# Side-chain edits to a minibinder against a Pyrococcus abyssi SDO1 homolog

An exposed β-sheet that mixes nonpolar and charged side chains poses a chemical problem: a binder must cover the nonpolar surface without stripping water from charges that it cannot pair. The site examined here, on the ribosome maturation protein SDO1 homolog from Pyrococcus abyssi, was of this kind.

Target sequence: MPISVDKAVIARLKVHGETFEILVDPYLARDFKEGKEVPIEEILATPYVFKDAHKGDKASEKEMEKIFGTSDPYEVAKIILRKGEVQLTAQQRREMLEEKKRQIATIIHRHAVDPRTGYPHPVDRILRAMEEVGVRVDIFKDAEAQVQDVIKAIRRILPLRIEMKVIAVKIPSEYVGRAYGEVRKFGRIKKEEWASDGSWLFLIEIPGGVEEEFYEKLNALTKGNAQTKLIERKGL

Starting binder sequence: HSRFSDENMTREEQIEEVREDARTLVILFKFAGDYRGGPNSLRRLIDYARARGFFEAAEELEAMLAEVEAEMAAQ

Predicted complex (target, then binder):
């Protein structure tokens, strides 16, 4: 699904004193320039090449044919991405950074708890700790890949224990069809067996911060007929 | 839990994985109270450990099985 115009950034190429611009997804444009196979249709917010994207001044077919040897906006866009540069404004970079930081804080909220209370810190508290420490966040790197370094940095001022919980679950056979796919969304099944009465037995490892949500979902899926037992907390 | 193939693990890591599998099986047997199907899984793991030459681990797993079977008999 293409990025919306209001979230797109400009990629620009100057050729023979002429400027050509396209509106692109900054993440997909980066992938394309790094040589990954990304369909150009997914990169562009609109299927147009501009002389000035801010004004909406489209490049004519004649101009594109003269300069690039084609008037196909998708082929011209590929040339602009290969030979041009993506133009992030300071504001756009700041917004992308804030979004990435919030993604990281949300993951920390789900996976780590305050060791004094056993509950996760609010996302906003984690964000303030990140700002106070001055963590370095790469806007083009996956949030998940950066979480451990961020935890190490903010742990100096915010008590955190990374916690996974291992829960044993027994689901009567009549509810397994509804529950099977849904419970797997919460975490990793470490072991599963079928009881002699047809019930589904499993150990699931879930982030400590989602434990209550897991029980609520399980209860809804099984009409309160599931049995559970907290077996272990990992990462004391 | 995503596992690497046995070719990517040290022997000590392989042995510890067998021990962990046994511990999780015992947890499930005790939680469910299902004493008919559960011990067979543990016996198969013991056979696997012996086939691989993990004899100390196999003896540990046999002790775990004996404890489970004793608890079953007390039920």
């Amino acid at each position: 699904m293409p990025i919306s115009v209001d979230k797109a950034v400009i990629a620009r190429l100057k050729v023979h004193g002429e400027t050509f611009e396209i509106l692109v997804d900054p993440y997909l444009a980066r992938d394309f320039k790094e040589g990954k196979e990304v369909p150009i249709e997914e990169i562009l917010a609109t299927p147009y090449v501009f002389k000035d994207a801010h004004k909406g001044d489209k490049a004519s077919e004649k101009e594109m044919e003269k300069i690039f040897g084609t008037s196909d906006p998708y082929e011209v866009a590929k040339i602009i991405l290969r030979k041009g540069e993506v133009q992030l404004t300071a504001q756009q970079r700041r917004e992308m950074l804030e979004e990435k930081k919030r993604q990281i804080a949300t993951i920390i909220h789900r996976h780590a708890v305050d060791p004094r209370t056993g509950y996760p810190h609010p996302v906003d508290r984690i964000l303030r700790a990140m700002e106070e420490v001055g963590v370095r966040v790469d806007i083009f790197k996956d949030a998940e890949a950066q979480v451990q370094d961020v935890i190490k940095a903010i742990r100096r001022i915010l008590p955190l224990r990374i916690e996974m919980k291992v829960i044993a679950v027994k689901i009567p056979s009549e509810y397994v069809g509804r529950a099977y796919g849904e419970v797997r969304k919460f975490g990793r099944i470490k072991k599963e067996e079928w009881a002699s009465d047809g019930s589904w037995l499993f150990l699931i490892e879930i982030p400590g911060g989602v434990e209550e949500e897991f029980y609520e979902k399980l209860n809804a899926l099984t009409k309160g007929n599931a049995q559970t037992k907290l077996i272990e907390r990992k990462g004391l | 839990h995503s596992r690497f193939s046995d070719e990517n693990m040290t022997r000590e890591e392989q042995i510890e994985e067998v021990r962990e599998d046994a511990r999780t099986l015992v947890i499930l047997f005790k939680f469910a109270g299902d004493y008919r199907g559960g011990p067979n899984s543990l016996r198969r793991l013991i056979d696997y450990a012996r086939a691989r030459g993990f004899f100390e681990a196999a003896e540990e797993l046999e002790a775990m099985l004996a404890e489970v079977e004793a608890e079953m008999a007390a039920q």

The 75-residue helical binder lay against the target's strands mainly through helix 1 and the following loop. Below, all residues numbered above 75 belong to the target. Structures and outcomes were computed rather than measured, with the effect of each edit inferred from the predicted interface. Each trial was built on the running best and compared with it.

## Trial 1: L25W

Binder Leu25, in helix 1, rested against target Lys191 and was replaced by tryptophan. Predicted affinity was essentially unchanged, and the starting design remained the running best. The indole reached Glu193 as well as Lys191, and binder Glu20 and Arg23 met Leu236. However, the Glu20 salt bridge to Lys190 and the Asp34 hydrogen bond to the Ser196 backbone were among the contacts lost, so gains and losses may have cancelled.

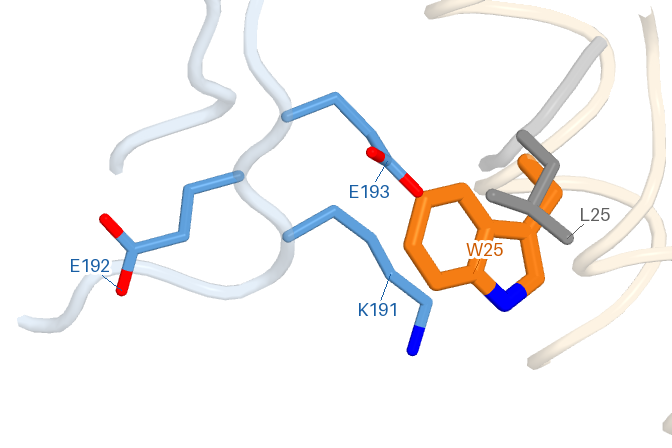
L25W beside target Lys191, Glu192 and Glu193, with the old side chain gray, the new one orange and target residues blue. Here and below, any dashes link polar atoms that lie close in one sampled model; the description keeps to bonds found in a majority of the models.

## Trial 2: I27V/A32V

In helix 1, binder Ile27 had touched target Leu203 and Ile231, while Ala32 had touched Leu201. With valine at both positions, predicted affinity decreased, and the edits were dropped. The binder could not be placed reliably. Shortening Ile27 may have removed nonpolar contact, or a branched residue at position 32 may have crowded Leu201.

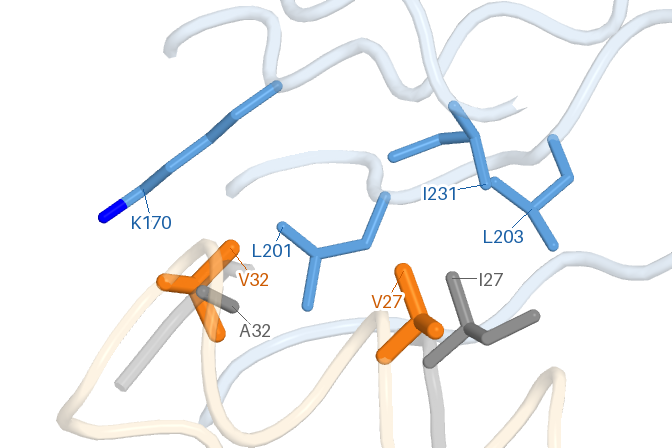
I27V/A32V with target Lys170, Leu201, Leu203 and Ile231.

## Trial 3: E20D/I27S/F31M/A32V

Binder Ile27 and Ala32 were edited again, together with Glu20, which paired with target Lys190, and Phe31, whose ring spanned Ala168 to Lys170 and Gln227 to Lys229. The variant was expected to be a weaker binder and was set aside. Its pose was uncertain. Loss of nonpolar surface at positions 27 and 31 was a plausible cause, although no edit was isolated.

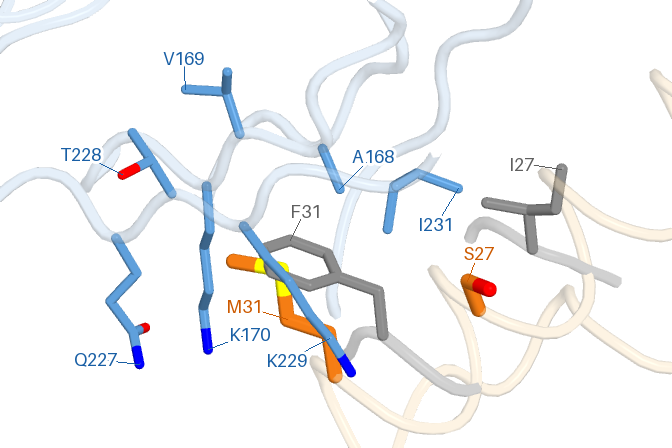
I27S/F31M near target Ala168 to Lys170, Gln227 to Lys229, and Ile231.

## Trial 4: L28E

Glutamate replaced binder Leu28, which sat in the middle of the helix 1 contact face against target Lys191, Leu201, Phe202 and Leu203. Predicted affinity decreased, so leucine was retained. No dependable pose emerged, probably because a carboxylate is costly to bury against leucine side chains.

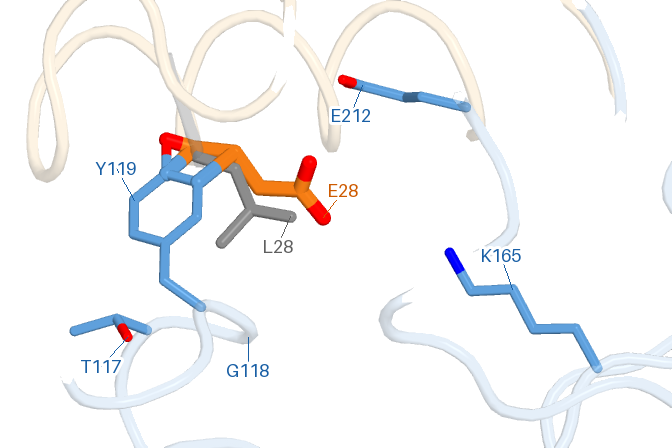
L28E, with the earlier binder superposed on the new pose, near target Thr117, Gly118, Tyr119, Lys165 and Glu212.

## Trial 5: S41R/Y48F

Both edits lay in helix 2, where binder Ser41 only grazed target Glu193 and Tyr48 had no persistent target contact. Predicted affinity increased greatly, making this variant the running best. Arg41 formed a salt bridge with Glu193, whereas Phe48 stayed off the interface. Binder Phe29 also settled against Glu193 and Leu201, and Asp34 against Ser196, while the Glu20 salt bridge to Lys190 disappeared. The long, cationic arginine could reach a carboxylate that serine scarcely could, which made it the likelier contributor, although the two edits were made together.

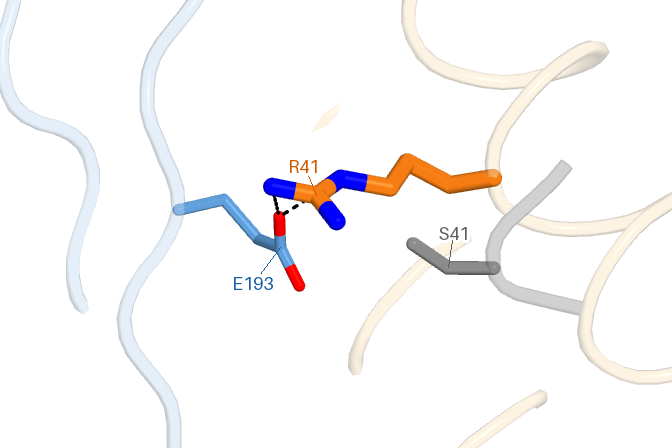
S41R beside target Glu193.

## Trial 6: T24F/I27F/L28R/A32I

Larger side chains replaced binder Thr24, which touched target Lys191 and Leu203, and Ile27, Leu28 and Ala32, which together covered Leu201, Leu203 and Ile231. A much weaker binder was expected, and none of the edits was kept. The complex was too uncertain for contacts to be assigned. Added bulk, a buried charge at position 28, or both could have held the helix off the sheet.

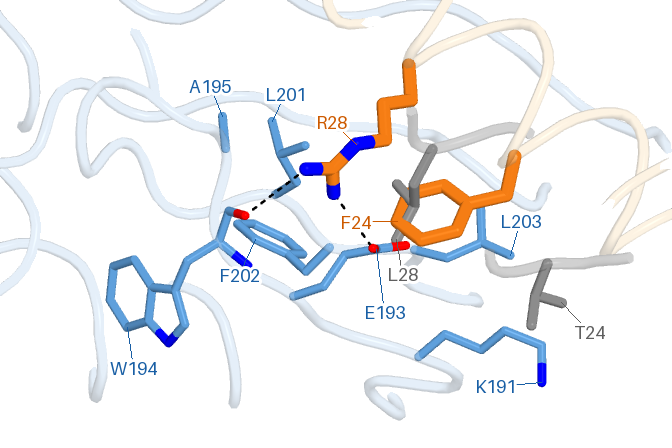
T24F/L28R with target Lys191, Glu193 to Ala195, and Leu201 to Leu203.

## Trial 7: L25W/L28M/A32F/R36Q

These edits altered binder Leu25 on target Lys191, Leu28 and Ala32 around Leu201, and Arg36 of helix 2, which brushed Ser196. Predicted affinity decreased sharply, and the running best stood. No trustworthy arrangement of the chains was found. Because L25W alone had been tolerated in the starting design, suspicion fell on the other edits, particularly the phenyl ring added at position 32.

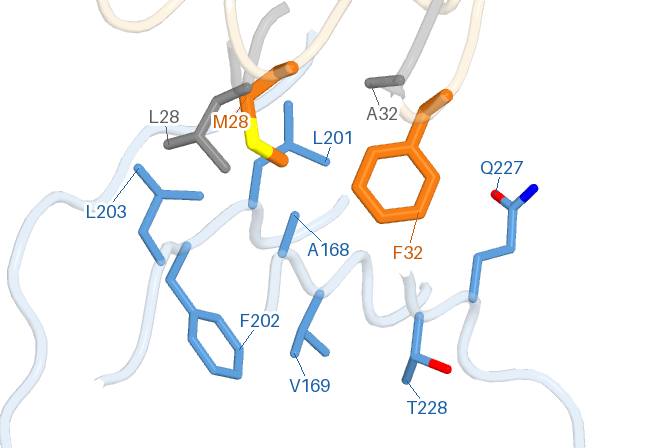
L28M/A32F near target Ala168, Val169, Leu201 to Leu203, Gln227 and Thr228.

## Trial 8: T24D/F29Y/L45M/E56S

Binder Thr24 had lain against target Lys191 and Leu203, and Phe29, also in helix 1, against Glu193 and Leu201. Leu45 in helix 2 and Glu56 in helix 3 had no lasting target contacts. A slight increase in predicted affinity followed, and all four edits were carried forward.

Asp24 preserved the threonine's contacts and added a salt bridge to Lys190, which also paired again with Glu20. Tyr29 only skimmed Glu193, and binder Asp34 and Gly37 lost some contacts around Ser196. Better charge pairing at Lys190 may have narrowly outweighed these losses, but the gain could not be assigned to one edit.

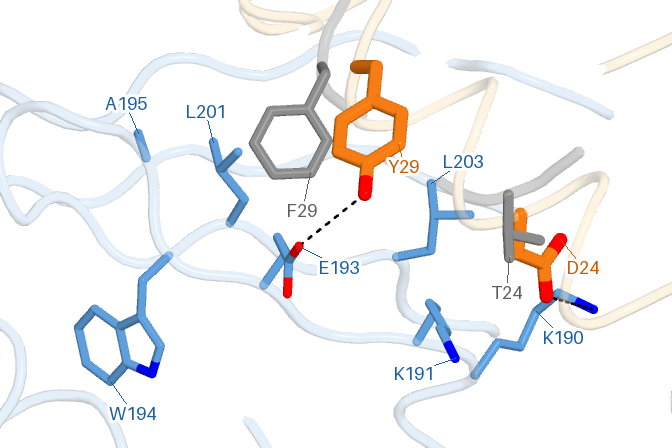
T24D/F29Y with target Lys190, Lys191, Glu193 to Ala195, Leu201 and Leu203.

## Trial 9: E20D

Binder Glu20, salt-bridged to target Lys190, was shortened by one methylene group. Predicted affinity held about level, and the edit was not adopted. Asp20 no longer engaged the target, while Leu28 gained contact with Glu193. The bridge appeared dispensable, perhaps because Asp24 already paired with the same lysine.

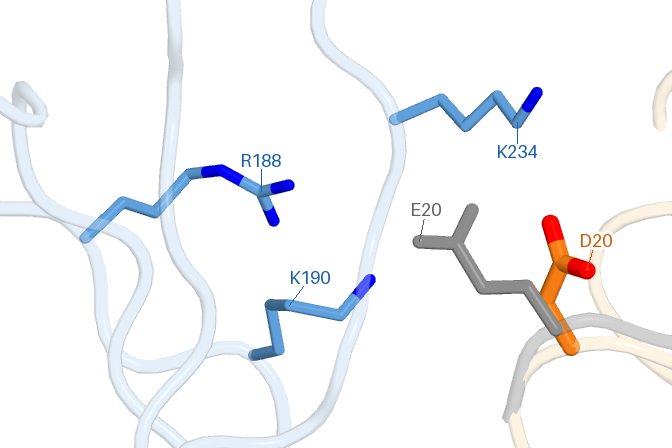
E20D near target Arg188, Lys190 and Lys234.

## Trial 10: E7P/F48Y

Proline replaced binder Glu7 in a loop, and Phe48 reverted to tyrosine; neither old residue had consistently touched the target. The variant was expected to bind about as well as the running best, which was retained. Both new residues also stayed clear of the interface. The neutral reversion supported Arg41 as the source of the gain in trial 5.

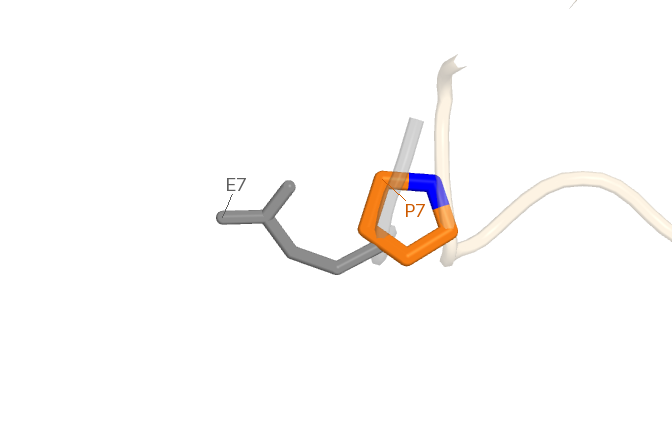
E7P, with no target residue near enough to be drawn.

## Trial 11: F31D

Aspartate replaced binder Phe31, which lay across target Ala168 to Lys170 and Gln227 to Lys229. The decrease in predicted affinity was large, and the edit was discarded. The binder had no well-defined position. Although the flanking lysines might seem to invite an acid, this patch probably favored a broad nonpolar face against Ala168 and the lysines' aliphatic stems.

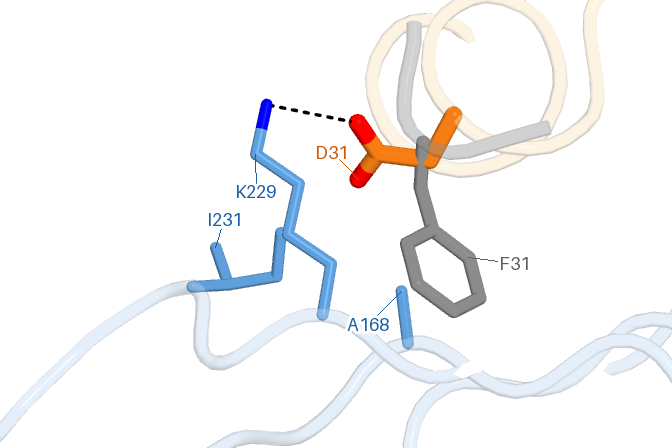
F31D, with the earlier binder superposed on the new pose, near target Ala168, Lys229 and Ile231.

## Trial 12: R52Q

Binder Arg52, a helix 2 residue without stable target contact, became glutamine. There was no appreciable change in predicted affinity, and arginine was kept. Gln52 likewise lay off the interface, but the salt bridge from binder Arg41 to target Glu193 was lost. The contacts did not explain why this cost so little, which cautioned against crediting the earlier gain to that bridge alone.

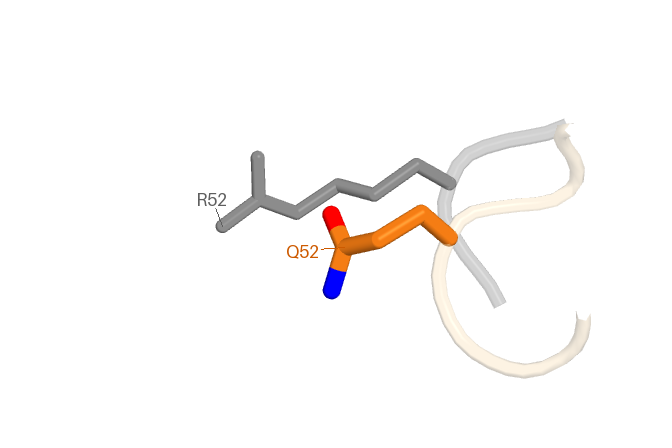
R52Q, with no target residue within drawing distance.

## Trial 13: L25W/I27L/Y29R/A32I

Before these edits, binder Leu25 touched target Lys191 and Glu193, Ile27 met Leu203 and Ile231, Tyr29 grazed Glu193, and Ala32 rested on Leu201. The result was expected to be a far weaker binder and was not carried forward. Its contacts could not be read with confidence. Predicted affinity had decreased in every variant that enlarged Ala32, consistent with tight space at Leu201, although other edits were always present.

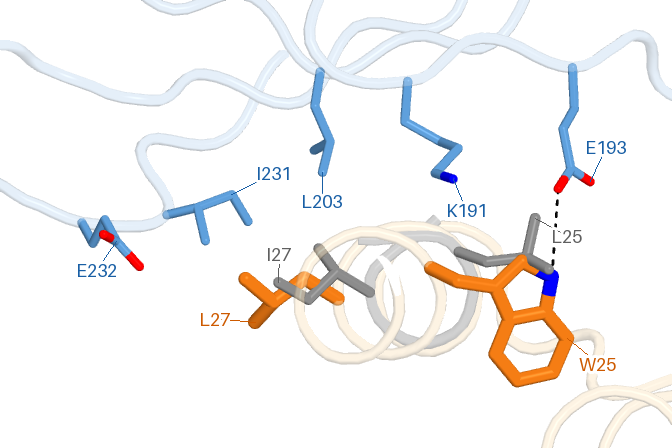
L25W/I27L with target Lys191, Glu193, Leu203, Ile231 and Glu232.

## Trial 14: F31Q

Binder Phe31, spanning the target strands around Ala168 and Thr228, was exchanged for glutamine. Predicted affinity decreased steeply, and phenylalanine stayed. No reliable pose was obtained. Since a neutral amide fared much like aspartate, loss of the large nonpolar ring was a likelier explanation than charge alone.

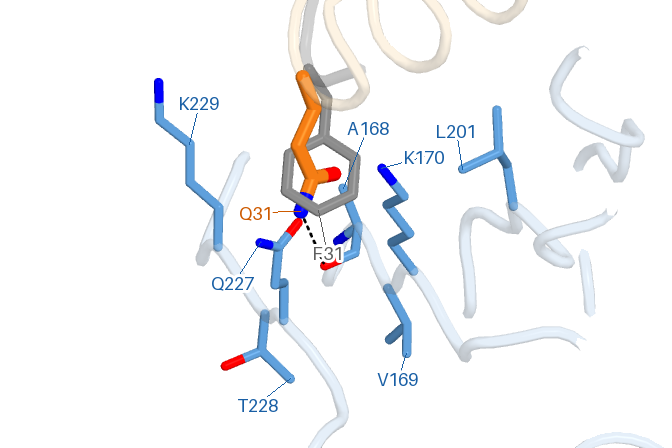
F31Q among target Ala168 to Lys170, Leu201, and Gln227 to Lys229.

## Trial 15: L28Y

Tyrosine replaced binder Leu28, then in contact with target Lys191, Glu192 and Leu201 to Leu203. This variant was expected to be a much weaker binder, leaving the running best unchanged. Its placement was doubtful. The phenol may have been too large or, like glutamate, may have brought a polar group into a nonpolar space.

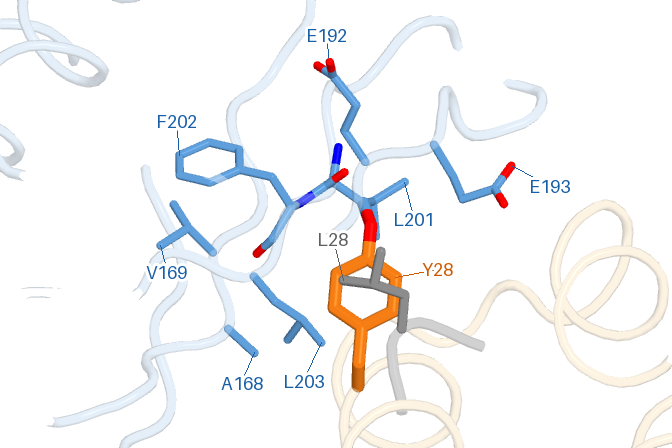
L28Y near target Ala168, Val169, Glu192, Glu193 and Leu201 to Leu203.

## Trial 16: L25I

Binder Leu25, lying against target Lys191 and Glu193, was changed to its β-branched isomer. Predicted affinity increased slightly, and the variant became the running best. Ile25 kept the same partners, but Tyr29 gained a hydrogen bond to the Trp194 backbone and contact with Leu201. Leu28 reached Glu193, while Ile27 left Leu203. A small adjustment in how the helix sat may have produced the benefit.

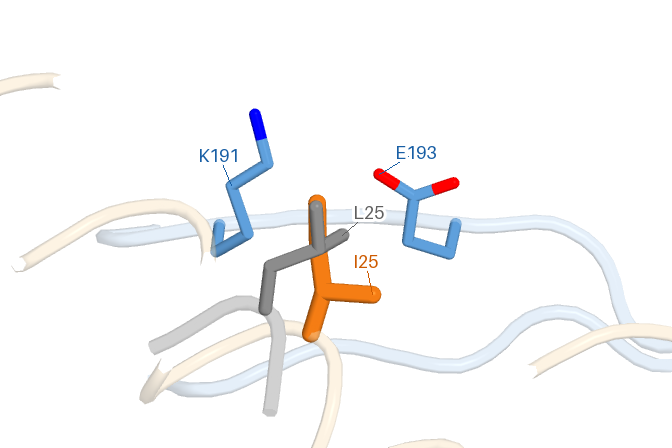
L25I beside target Lys191 and Glu193.

## Combined edits: T24D/L25I/F29Y/S41R/L45M/Y48F/E56S

The best design overall carried the edits of trials 5, 8 and 16. It was expected to be a far stronger binder than the starting design, although its interface was predicted with only moderate confidence.

Final binder sequence: HSRFSDENMTREEQIEEVREDARDIVILYKFAGDYRGGPNRLRRMIDFARARGFFSAAEELEAMLAEVEAEMAAQ

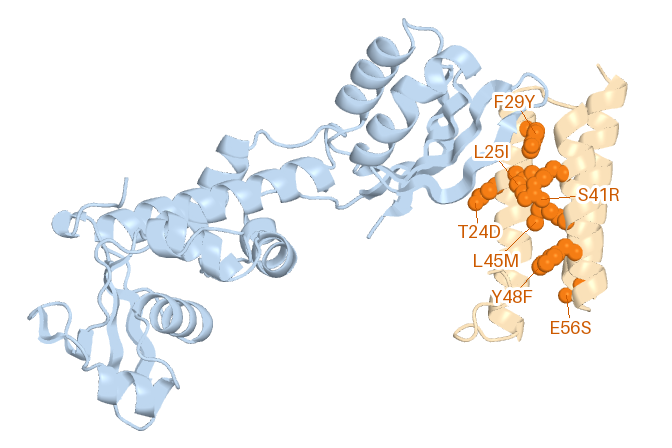
The whole final complex, with the target pale blue, the binder pale orange and side chains that differ from the start as orange spheres.

The predictions favored a closely fitted nonpolar center on binder helix 1, with phenylalanine at position 31 across the target strands bearing Ala168 and Thr228, and leucine at position 28 over Leu201 to Leu203. Ile27 against Ile231 and a small Ala32 against Leu201 also appeared preferable, though both were edited only in combinations. Position 25 tolerated different nonpolar side chains, with a slight advantage for isoleucine.

Around this center, the favored designs offered polar partners to the target: Arg41 for Glu193, Asp24 for Lys190, Tyr29 for Glu193 and the Trp194 backbone, and Asp34 for Ser196. Of these, Arg41 accompanied the largest predicted gain. The predictions argued against polar replacements for Phe31, charged or bulky polar residues at position 28 and, less certainly, anything larger than alanine at position 32.